Interviewer: An isoleucine sits just ahead of the three-glycine tail of our target, a MoaD/ThiS family protein from Chloroflexota. The target reads: MRPKVKFILAGLLSKYAQGRREVEIEGGLTVERALEVLGIPSPMVGIVLVNGVQVTKDYFLQGDEVVKLVPLIGGG

The starting antibody Fv, numbered sequentially along each chain, reads: VH: QVQLVQSGAEVKKPGASVKVSCKASGYTFTLSLMNWVRQAPGQGLEWIGWILPLSGETKYNEKFKGRVTMTRDTSISTAYMELSRLRSDDTAVYYCATLPLEEEYPFMYWGQGTLVTVSS VL: DIQMTQSPSSLSASVGDRVTITCKASQNVDFFLAWFQQKPGKAPKALIYSASNLKSGVPSRFSGSGSGTDFTLTISSLQPEDFATYYCQQLYSNPLTFGQGTKLEIK

Co-folded model of the target and the binder:
Amino acid sequence: MRPKVKFILAGLLSKYAQGRREVEIEGGLTVERALEVLGIPSPMVGIVLVNGVQVTKDYFLQGDEVVKLVPLIGGG
Amino acid sequence: QVQLVQSGAEVKKPGASVKVSCKASGYTFTLSLMNWVRQAPGQGLEWIGWILPLSGETKYNEKFKGRVTMTRDTSISTAYMELSRLRSDDTAVYYCATLPLEEEYPFMYWGQGTLVTVSS
Amino acid sequence: DIQMTQSPSSLSASVGDRVTITCKASQNVDFFLAWFQQKPGKAPKALIYSASNLKSGVPSRFSGSGSGTDFTLTISSLQPEDFATYYCQQLYSNPLTFGQGTKLEIK
């Protein structure tokens, strides 16, 4: 069993996750794939912080990371 | 407490440039879009653009592209907007307004405004 | 660019009235809609974000609704201090356009 990744949904992103501001999913996937699993449209995410460090959406999440997703305003 | 303090009023002649500053406190400066908005006398609000202080990325309203430059200095939590080749219809109050992207509901917080008067 | 059209452009109402201001987007903006109040000589203040979320400290008589293209700001029982101009702004697509404003006058 892979360790979980904690996602912190900043701004309006919680509306895509039924109002949840923190969600956990199993590791072993890219940030982009995690957005699909979470139902968060990739264009609505502007900044991805993994353990406080900005990364791209193709960053691979092993497990145990804390990922902060910050919305892109004007991305529609 | 989010606070935005803008530089003082300016009087300029047509053709000149103006640079307005906006010093921020009380929030994460780097993860908040700094918007610039103007309001001509008796008129509505007009969005000029924003800067993301983390990266320096900007988006400008096409109306101002080529005449506006937005910058920031993260070491002093200060944003700047420079408008060049001023003309009389640029007379307005210029606001900075921060949009803290990391908040669940990023409410826009506004500076006090800077009156820029362009006259011959 | 997404045009934001407010209705009405101005209105007069009495203390205690229910007031409704609408904002229509020329294209879908989902729920990325904010409302602001501006009193003469002052900077705007945020009232509502994401169409319906009231800022802390804003009186509960203010409410927002809508999604997509049609949005409403409601003041359930107008108070004298609500005299102001109200603006909507879409935050969906750059440029982040404002409505033209609605001036509310108290009779």

How does it meet that isoleucine?

Designer: Leucines from both heavy and light chains surround it, at target position 73. Every structure and binding verdict here comes from computation, not measurement.

Interviewer: Take heavy Leu99Gln + light Leu96Ile, replacing two leucines against target Ile73. True or false: this step favors binding.

Designer: False; predicted binding falls. No reliable pose emerges, though polar glutamine may suit that greasy spot poorly.

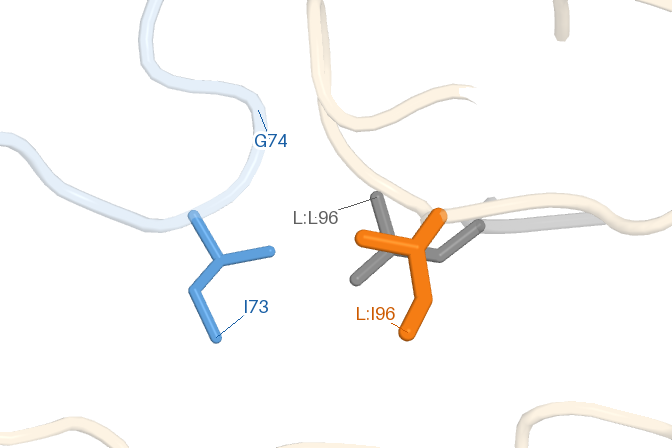
Light Leu96Ile beside target Ile73 and Gly74, with the old side chain gray, the new orange and the target's residues blue. The close-ups each come from a single predicted structure, whose polar contacts are dashed; the description keeps to bonds found in a majority of the models.

Interviewer: Heavy Leu33 touches target Ile73, and light Phe32 meets target Leu12 and Met44. Would heavy Leu33Phe + light Phe32Tyr strengthen the grip?

Designer: Yes, in the model, so this becomes the parent for further mutations. The phenylalanine adds target Leu72, and the tyrosine adds a hydrogen bond to target Tyr16. Either could explain the gain.

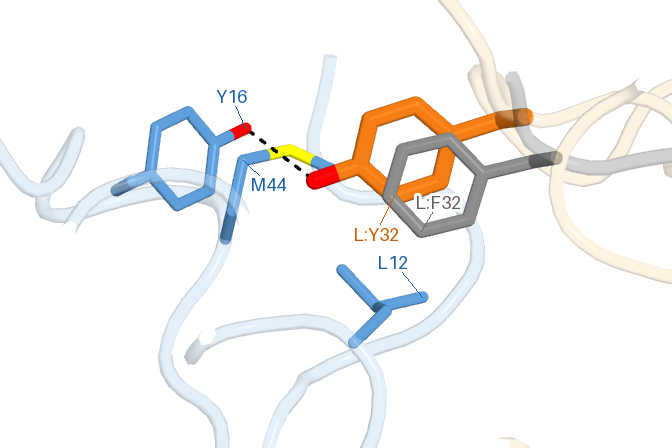
Light Phe32Tyr with target Leu12, Tyr16 and Met44.

Interviewer: Heavy Leu54Pro + light Tyr32Asn + light Ser93Ala replaces that tyrosine, a leucine on target Ile47 and a serine grazing the tail. Would skipping it mean missing a better binder?

Designer: No, predicted binding drops sharply, with no dependable pose. Proline may distort its loop, and asparagine cannot pack like a ring.

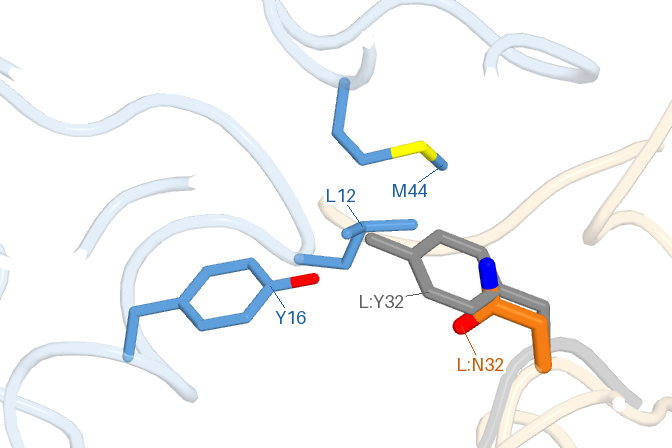
Light Tyr32Asn, overlaid on the parent's pose, with target Leu12, Tyr16 and Met44.

Interviewer: Heavy Leu99 now just brushes target Ile73, while light Asn94 rests on target Gly74. Your verdict on heavy Leu99Phe + light Asn94Lys?

Designer: Unfavorable; computed binding declines. The phenylalanine reaches target Leu12 and Ile73, and the lysine hydrogen-bonds to the target's Gly74 backbone. But heavy Phe33 loses target Ile73 and light Tyr32 loses target Leu12, which suggests crowding.

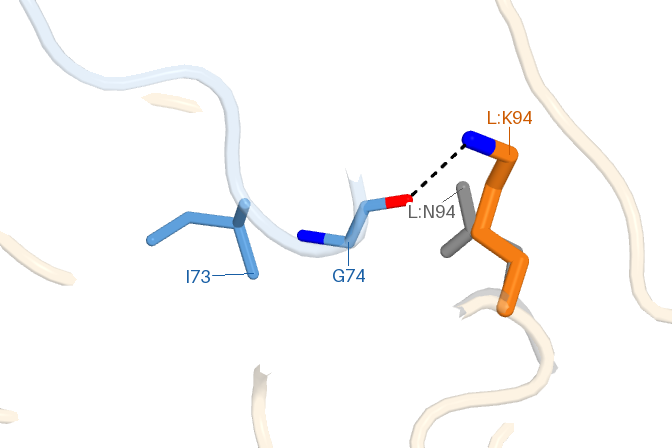
Light Asn94Lys with target Ile73 and Gly74.

Interviewer: Heavy Leu101 contacts target Gly11, Val70 and Pro71, light Tyr32 bonds to target Tyr16, and light Leu96 touches target Ile73. Is heavy Leu101Tyr + light Tyr32Ser + light Leu96Ile an upgrade?

Designer: No, a large predicted downgrade. Three packing side chains change shape together, and without a trustworthy pose I can't single one out.

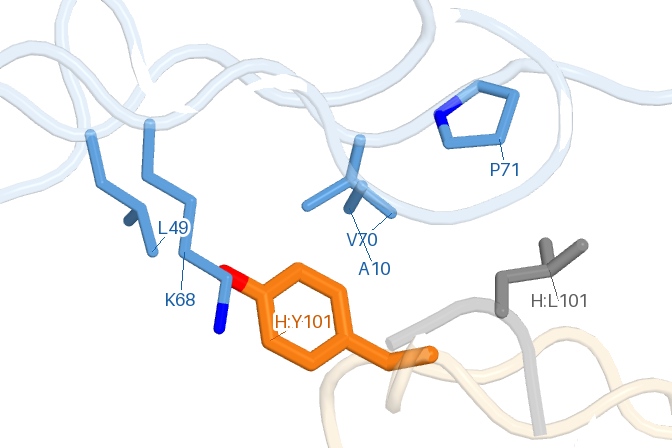
Heavy Leu101Tyr, overlaid on the parent's pose, with target Lys68, Val70 and Pro71.

Interviewer: Light Tyr32Val + light Leu91Gln replaces the same tyrosine and a leucine whose backbone bonds to target Gly74. True or false: it strengthens binding.

Designer: False; predicted binding is much weaker. The pose is uncertain, but valine may be too short to span target Leu12, Tyr16 and Met44.

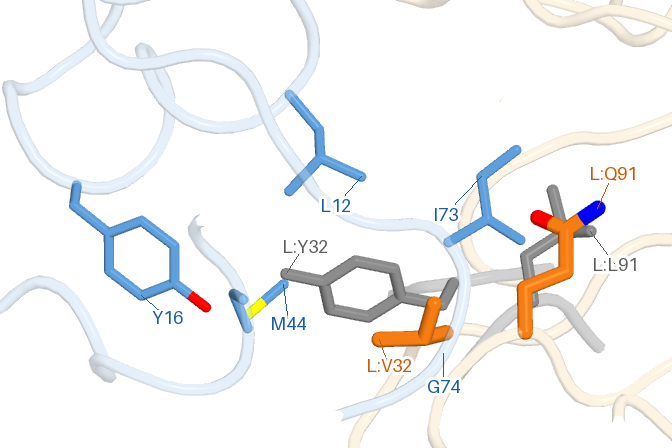
Light Tyr32Val + light Leu91Gln with target Tyr16, Met44 and Gly74.

Interviewer: Heavy Phe33 covers target Leu72 and Ile73, and heavy Leu99 skims the latter. True or false: heavy Phe33Gln + heavy Leu99Ile beats the parent.

Designer: True in the prediction, and both carry forward. Each packs against target Ile73, and the glutamine also hydrogen-bonds to its backbone. A polar side chain probably fits here because it finds a partner.

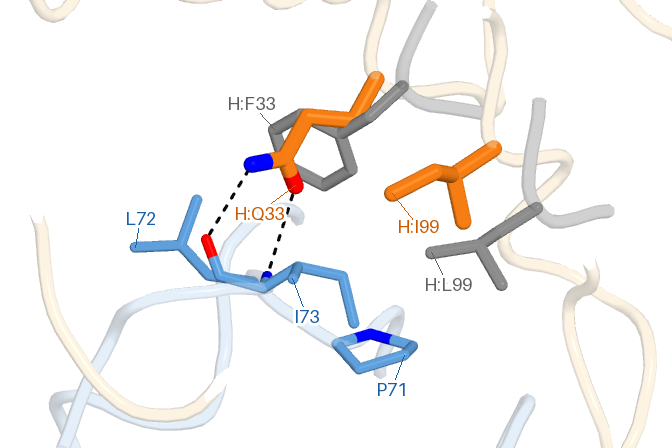
Heavy Phe33Gln + heavy Leu99Ile with target Pro71, Leu72 and Ile73.

Interviewer: Heavy Leu54 touches target Ile47 and Gln54, light Phe31 has no stable contact, and light Tyr49 meets target Leu12. Would heavy Leu54Gln + light Phe31Asp + light Tyr49Ile tighten the grip?

Designer: Yes, modeled binding improves, and all three stay. The glutamine keeps the packing and hydrogen-bonds to target Gln54. The aspartate only grazes target Lys15, though their opposite charges may help. The isoleucine loses target Leu12, which heavy Pro106 picks up.

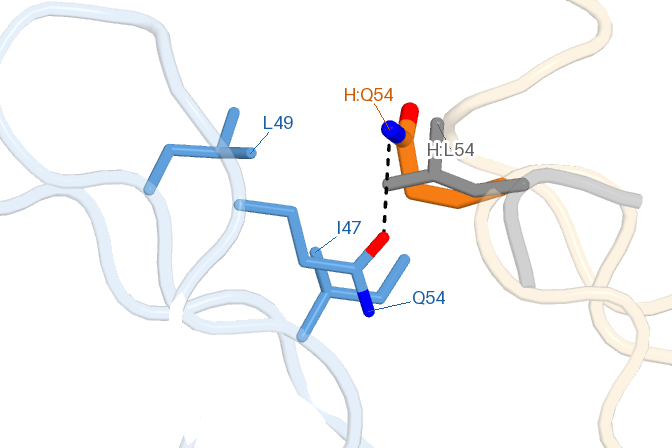
Heavy Leu54Gln with target Ile47, Leu49 and Gln54.

Interviewer: Heavy Ile99 sits against target Ile73, and heavy Glu102 salt-bridges target Lys68. If I drop heavy Ile99Val + heavy Glu102Asp, do I miss a better binder?

Designer: No, expected binding is about the same, so the parent stays. Valine keeps the packing, while the shorter aspartate loses the bridge, suggesting that bridge contributes little.

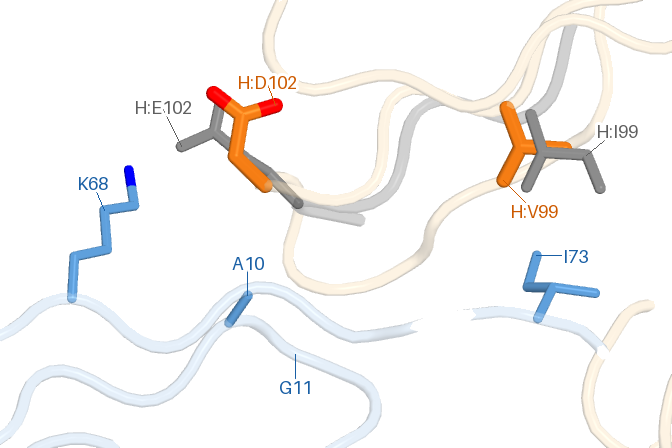
Heavy Ile99Val + heavy Glu102Asp with target Gly11, Lys68 and Ile73.

Interviewer: Heavy Leu101 lies against target Val70, Pro71 and Ile73, heavy Glu102 has that bridge, and light Ser50 brushes target Leu12. How do you judge heavy Leu101Glu + heavy Glu102Tyr + light Ser50Arg?

Designer: Very unfavorable for predicted binding. The arginine reaches target Leu12 and Lys15, but the bridge goes, and the new glutamate loses target Val70 and Ile73. Putting charge on that hydrophobic patch is plausibly costly.

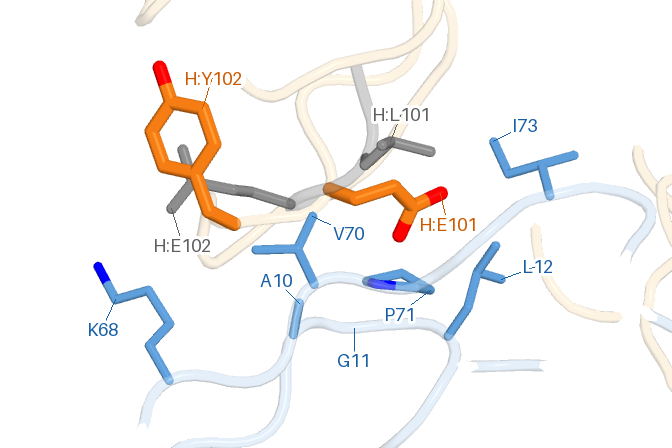
Heavy Leu101Glu + heavy Glu102Tyr with target Lys68, Val70, Pro71 and Ile73.

Interviewer: Heavy Leu52 contacts target Gly46 and Leu72, while heavy Glu103 hardly reaches target Gly11 and Leu12. Is heavy Leu52His + heavy Glu103Tyr an upgrade?

Designer: Yes, a predicted upgrade, and the new parent. The histidine settles on target Ile47, and the tyrosine bonds backbone to backbone with target Gly11. That bond needs no ring, so any benefit from the tyrosine may lie in loop positioning.

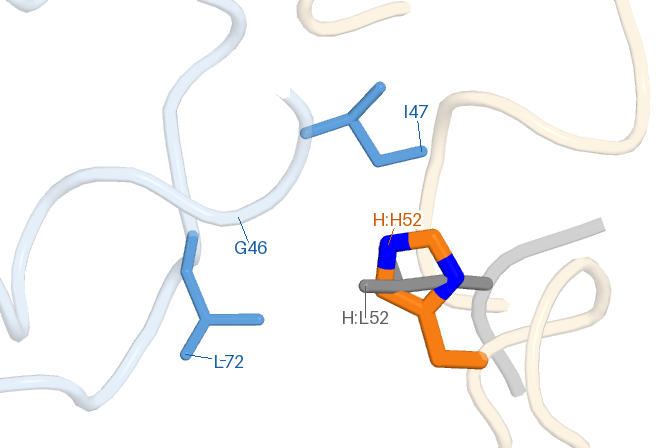
Heavy Leu52His with target Gly46, Ile47 and Leu72.

Interviewer: Light Asp31 now salt-bridges target Lys15. Light Tyr92 packs against target Met44 and Gly76, with backbone bonds to target Gly75 and Gly76. True or false: light Asp31Ser + light Tyr92Arg strengthens binding.

Designer: False; computed binding gets far weaker. The salt bridge disappears, and the arginine keeps only the bond to target Gly75. Both losses may count.

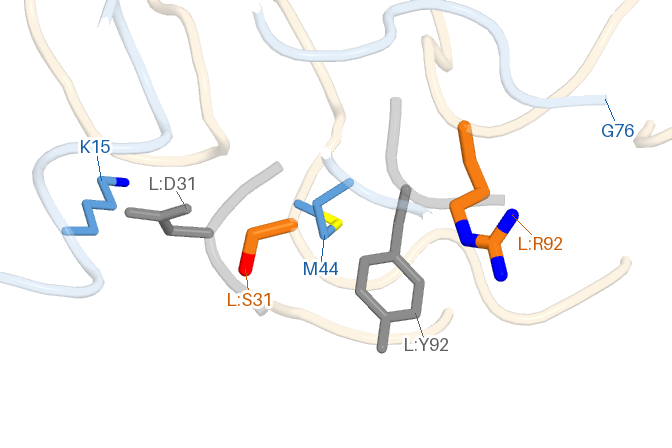
Light Asp31Ser + light Tyr92Arg with target Lys15, Met44 and Gly76.

Interviewer: Light Leu91Asp + light Tyr92Asn changes that tyrosine and the leucine holding target Ile73 and Gly74. True or false: this step favors binding.

Designer: False; the prediction strongly disfavors it. The backbone bonds survive, but the ring's packing vanishes and a charge lands against target Ile73. Those bonds alone seem insufficient.

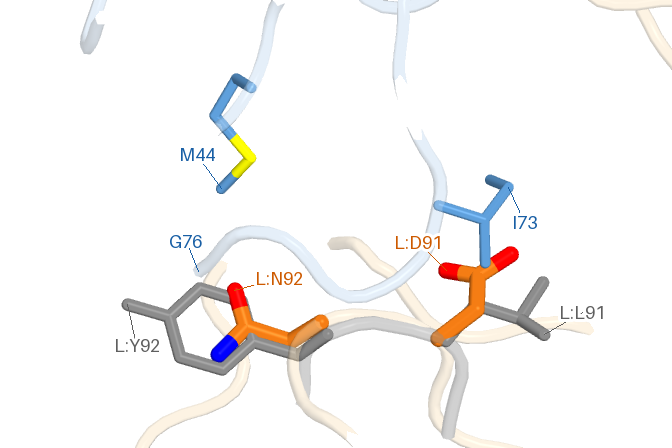
Light Leu91Asp + light Tyr92Asn with target Met44, Ile73 and Gly76.

Interviewer: Heavy Leu101 touches target Pro71 and Ile73, heavy Glu104 meets target Arg21, and light Asn94 bonds to target Gly74. Would heavy Leu101Ile + heavy Glu104Asp + light Asn94Phe strengthen the grip?

Designer: No, the modeled grip weakens greatly. Phenylalanine's ring cannot make asparagine's hydrogen bond, but with no credible pose the cause stays open.

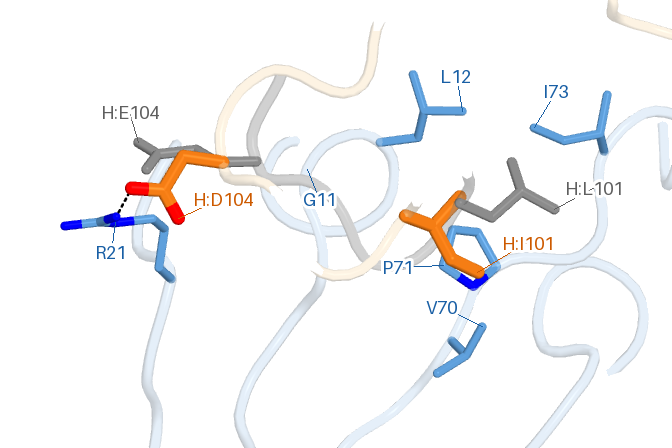
Heavy Leu101Ile + heavy Glu104Asp with target Arg21, Pro71 and Ile73.

Interviewer: Light Asp31Asn + light Ser50Tyr replaces the partner of target Lys15 and the serine grazing target Leu12. Would leaving it out cost me a better binder?

Designer: No, predicted binding declines. The tyrosine gains packing on target Leu12, but neutral asparagine loses the salt bridge. Light Asp30 takes it over, perhaps less effectively.

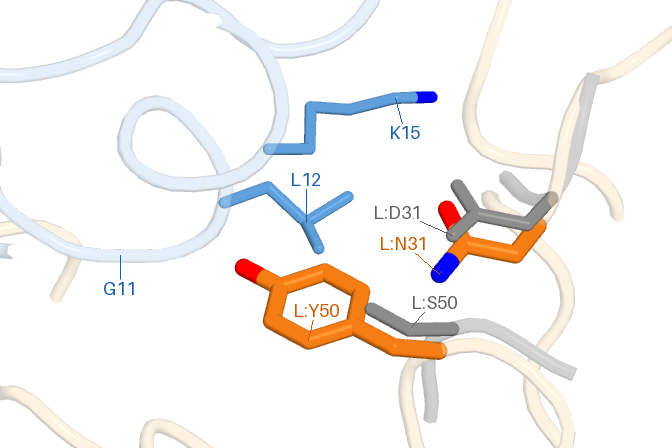
Light Asp31Asn + light Ser50Tyr with target Gly11, Leu12 and Lys15.

Interviewer: Heavy Ile99 contacts target Ile73, and light Tyr32 meets target Lys15, Tyr16 and Met44. What verdict for heavy Ile99Leu + light Tyr32Phe?

Designer: Neutral; computed binding is flat, and the parent stays. The leucine makes only faint contact, while the phenylalanine keeps the packing without the hydrogen bond. The ring probably matters more than its hydroxyl.

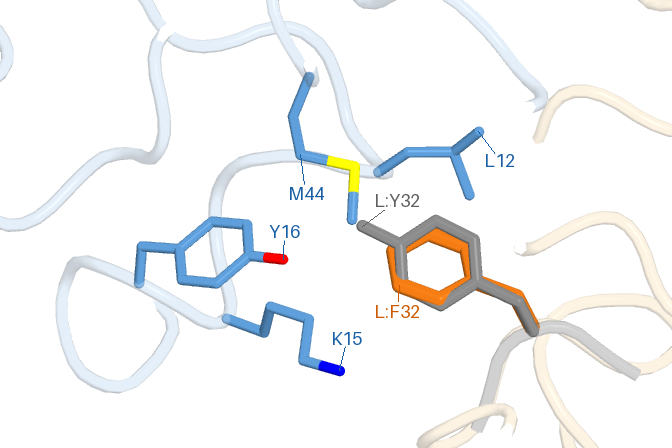
Light Tyr32Phe with target Lys15, Tyr16 and Met44.

Interviewer: Heavy Glu104 leans on target Arg21, and light Asp31 pairs with target Lys15. Is heavy Glu104Ser + light Asp31Tyr an upgrade?

Designer: No, a steep predicted downgrade. The pose is unresolved, but removing two acids that face basic residues could explain it.

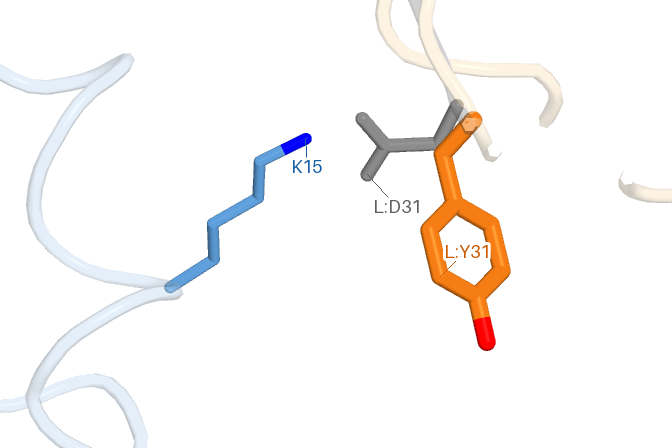
Light Asp31Tyr, overlaid on the parent's pose, with target Lys15.

Interviewer: Which design comes out best overall?

Designer: The one carrying heavy Leu33Gln + Leu52His + Leu54Gln + Leu99Ile + Glu103Tyr and light Phe31Asp + Phe32Tyr + Tyr49Ile. Its interface is confidently modeled, and it is predicted to bind far better than the start. It reads: VH: QVQLVQSGAEVKKPGASVKVSCKASGYTFTLSQMNWVRQAPGQGLEWIGWIHPQSGETKYNEKFKGRVTMTRDTSISTAYMELSRLRSDDTAVYYCATIPLEYEYPFMYWGQGTLVTVSS VL: DIQMTQSPSSLSASVGDRVTITCKASQNVDDYLAWFQQKPGKAPKALIISASNLKSGVPSRFSGSGSGTDFTLTISSLQPEDFATYYCQQLYSNPLTFGQGTKLEIK

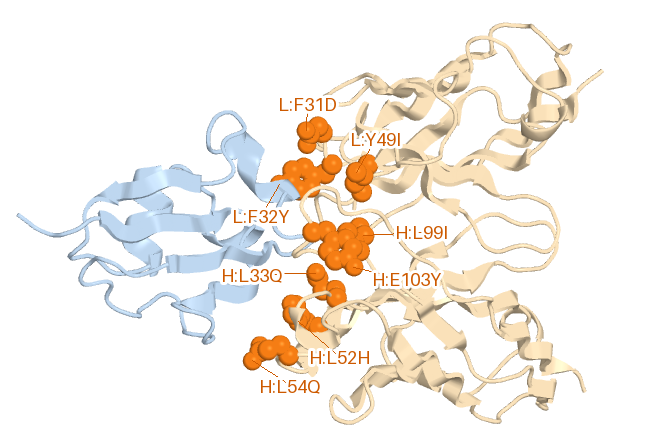
The whole final complex, target pale blue and binder pale orange, with side chains that differ from the start as orange spheres.

Interviewer: So what does this target want from a binder?

Designer: The mutations come in groups, so individual roles are inferred. The predictions favor aliphatic side chains around target Ile73: isoleucine, valine or leucine at heavy 99, and leucine at heavy 101, light 91 and light 96. They favor hydrogen bonds to the tail's backbone from heavy Gln33 and light Leu91, Tyr92 and Asn94. They also prefer aromatic rings at light 32 and 92 against target Met44, an acid at light 31 facing target Lys15, and heavy His52 and Gln54 over target Ile47. They argue against charge in the hydrophobic cluster, extra bulk at heavy 99, and giving up either ring or that acid.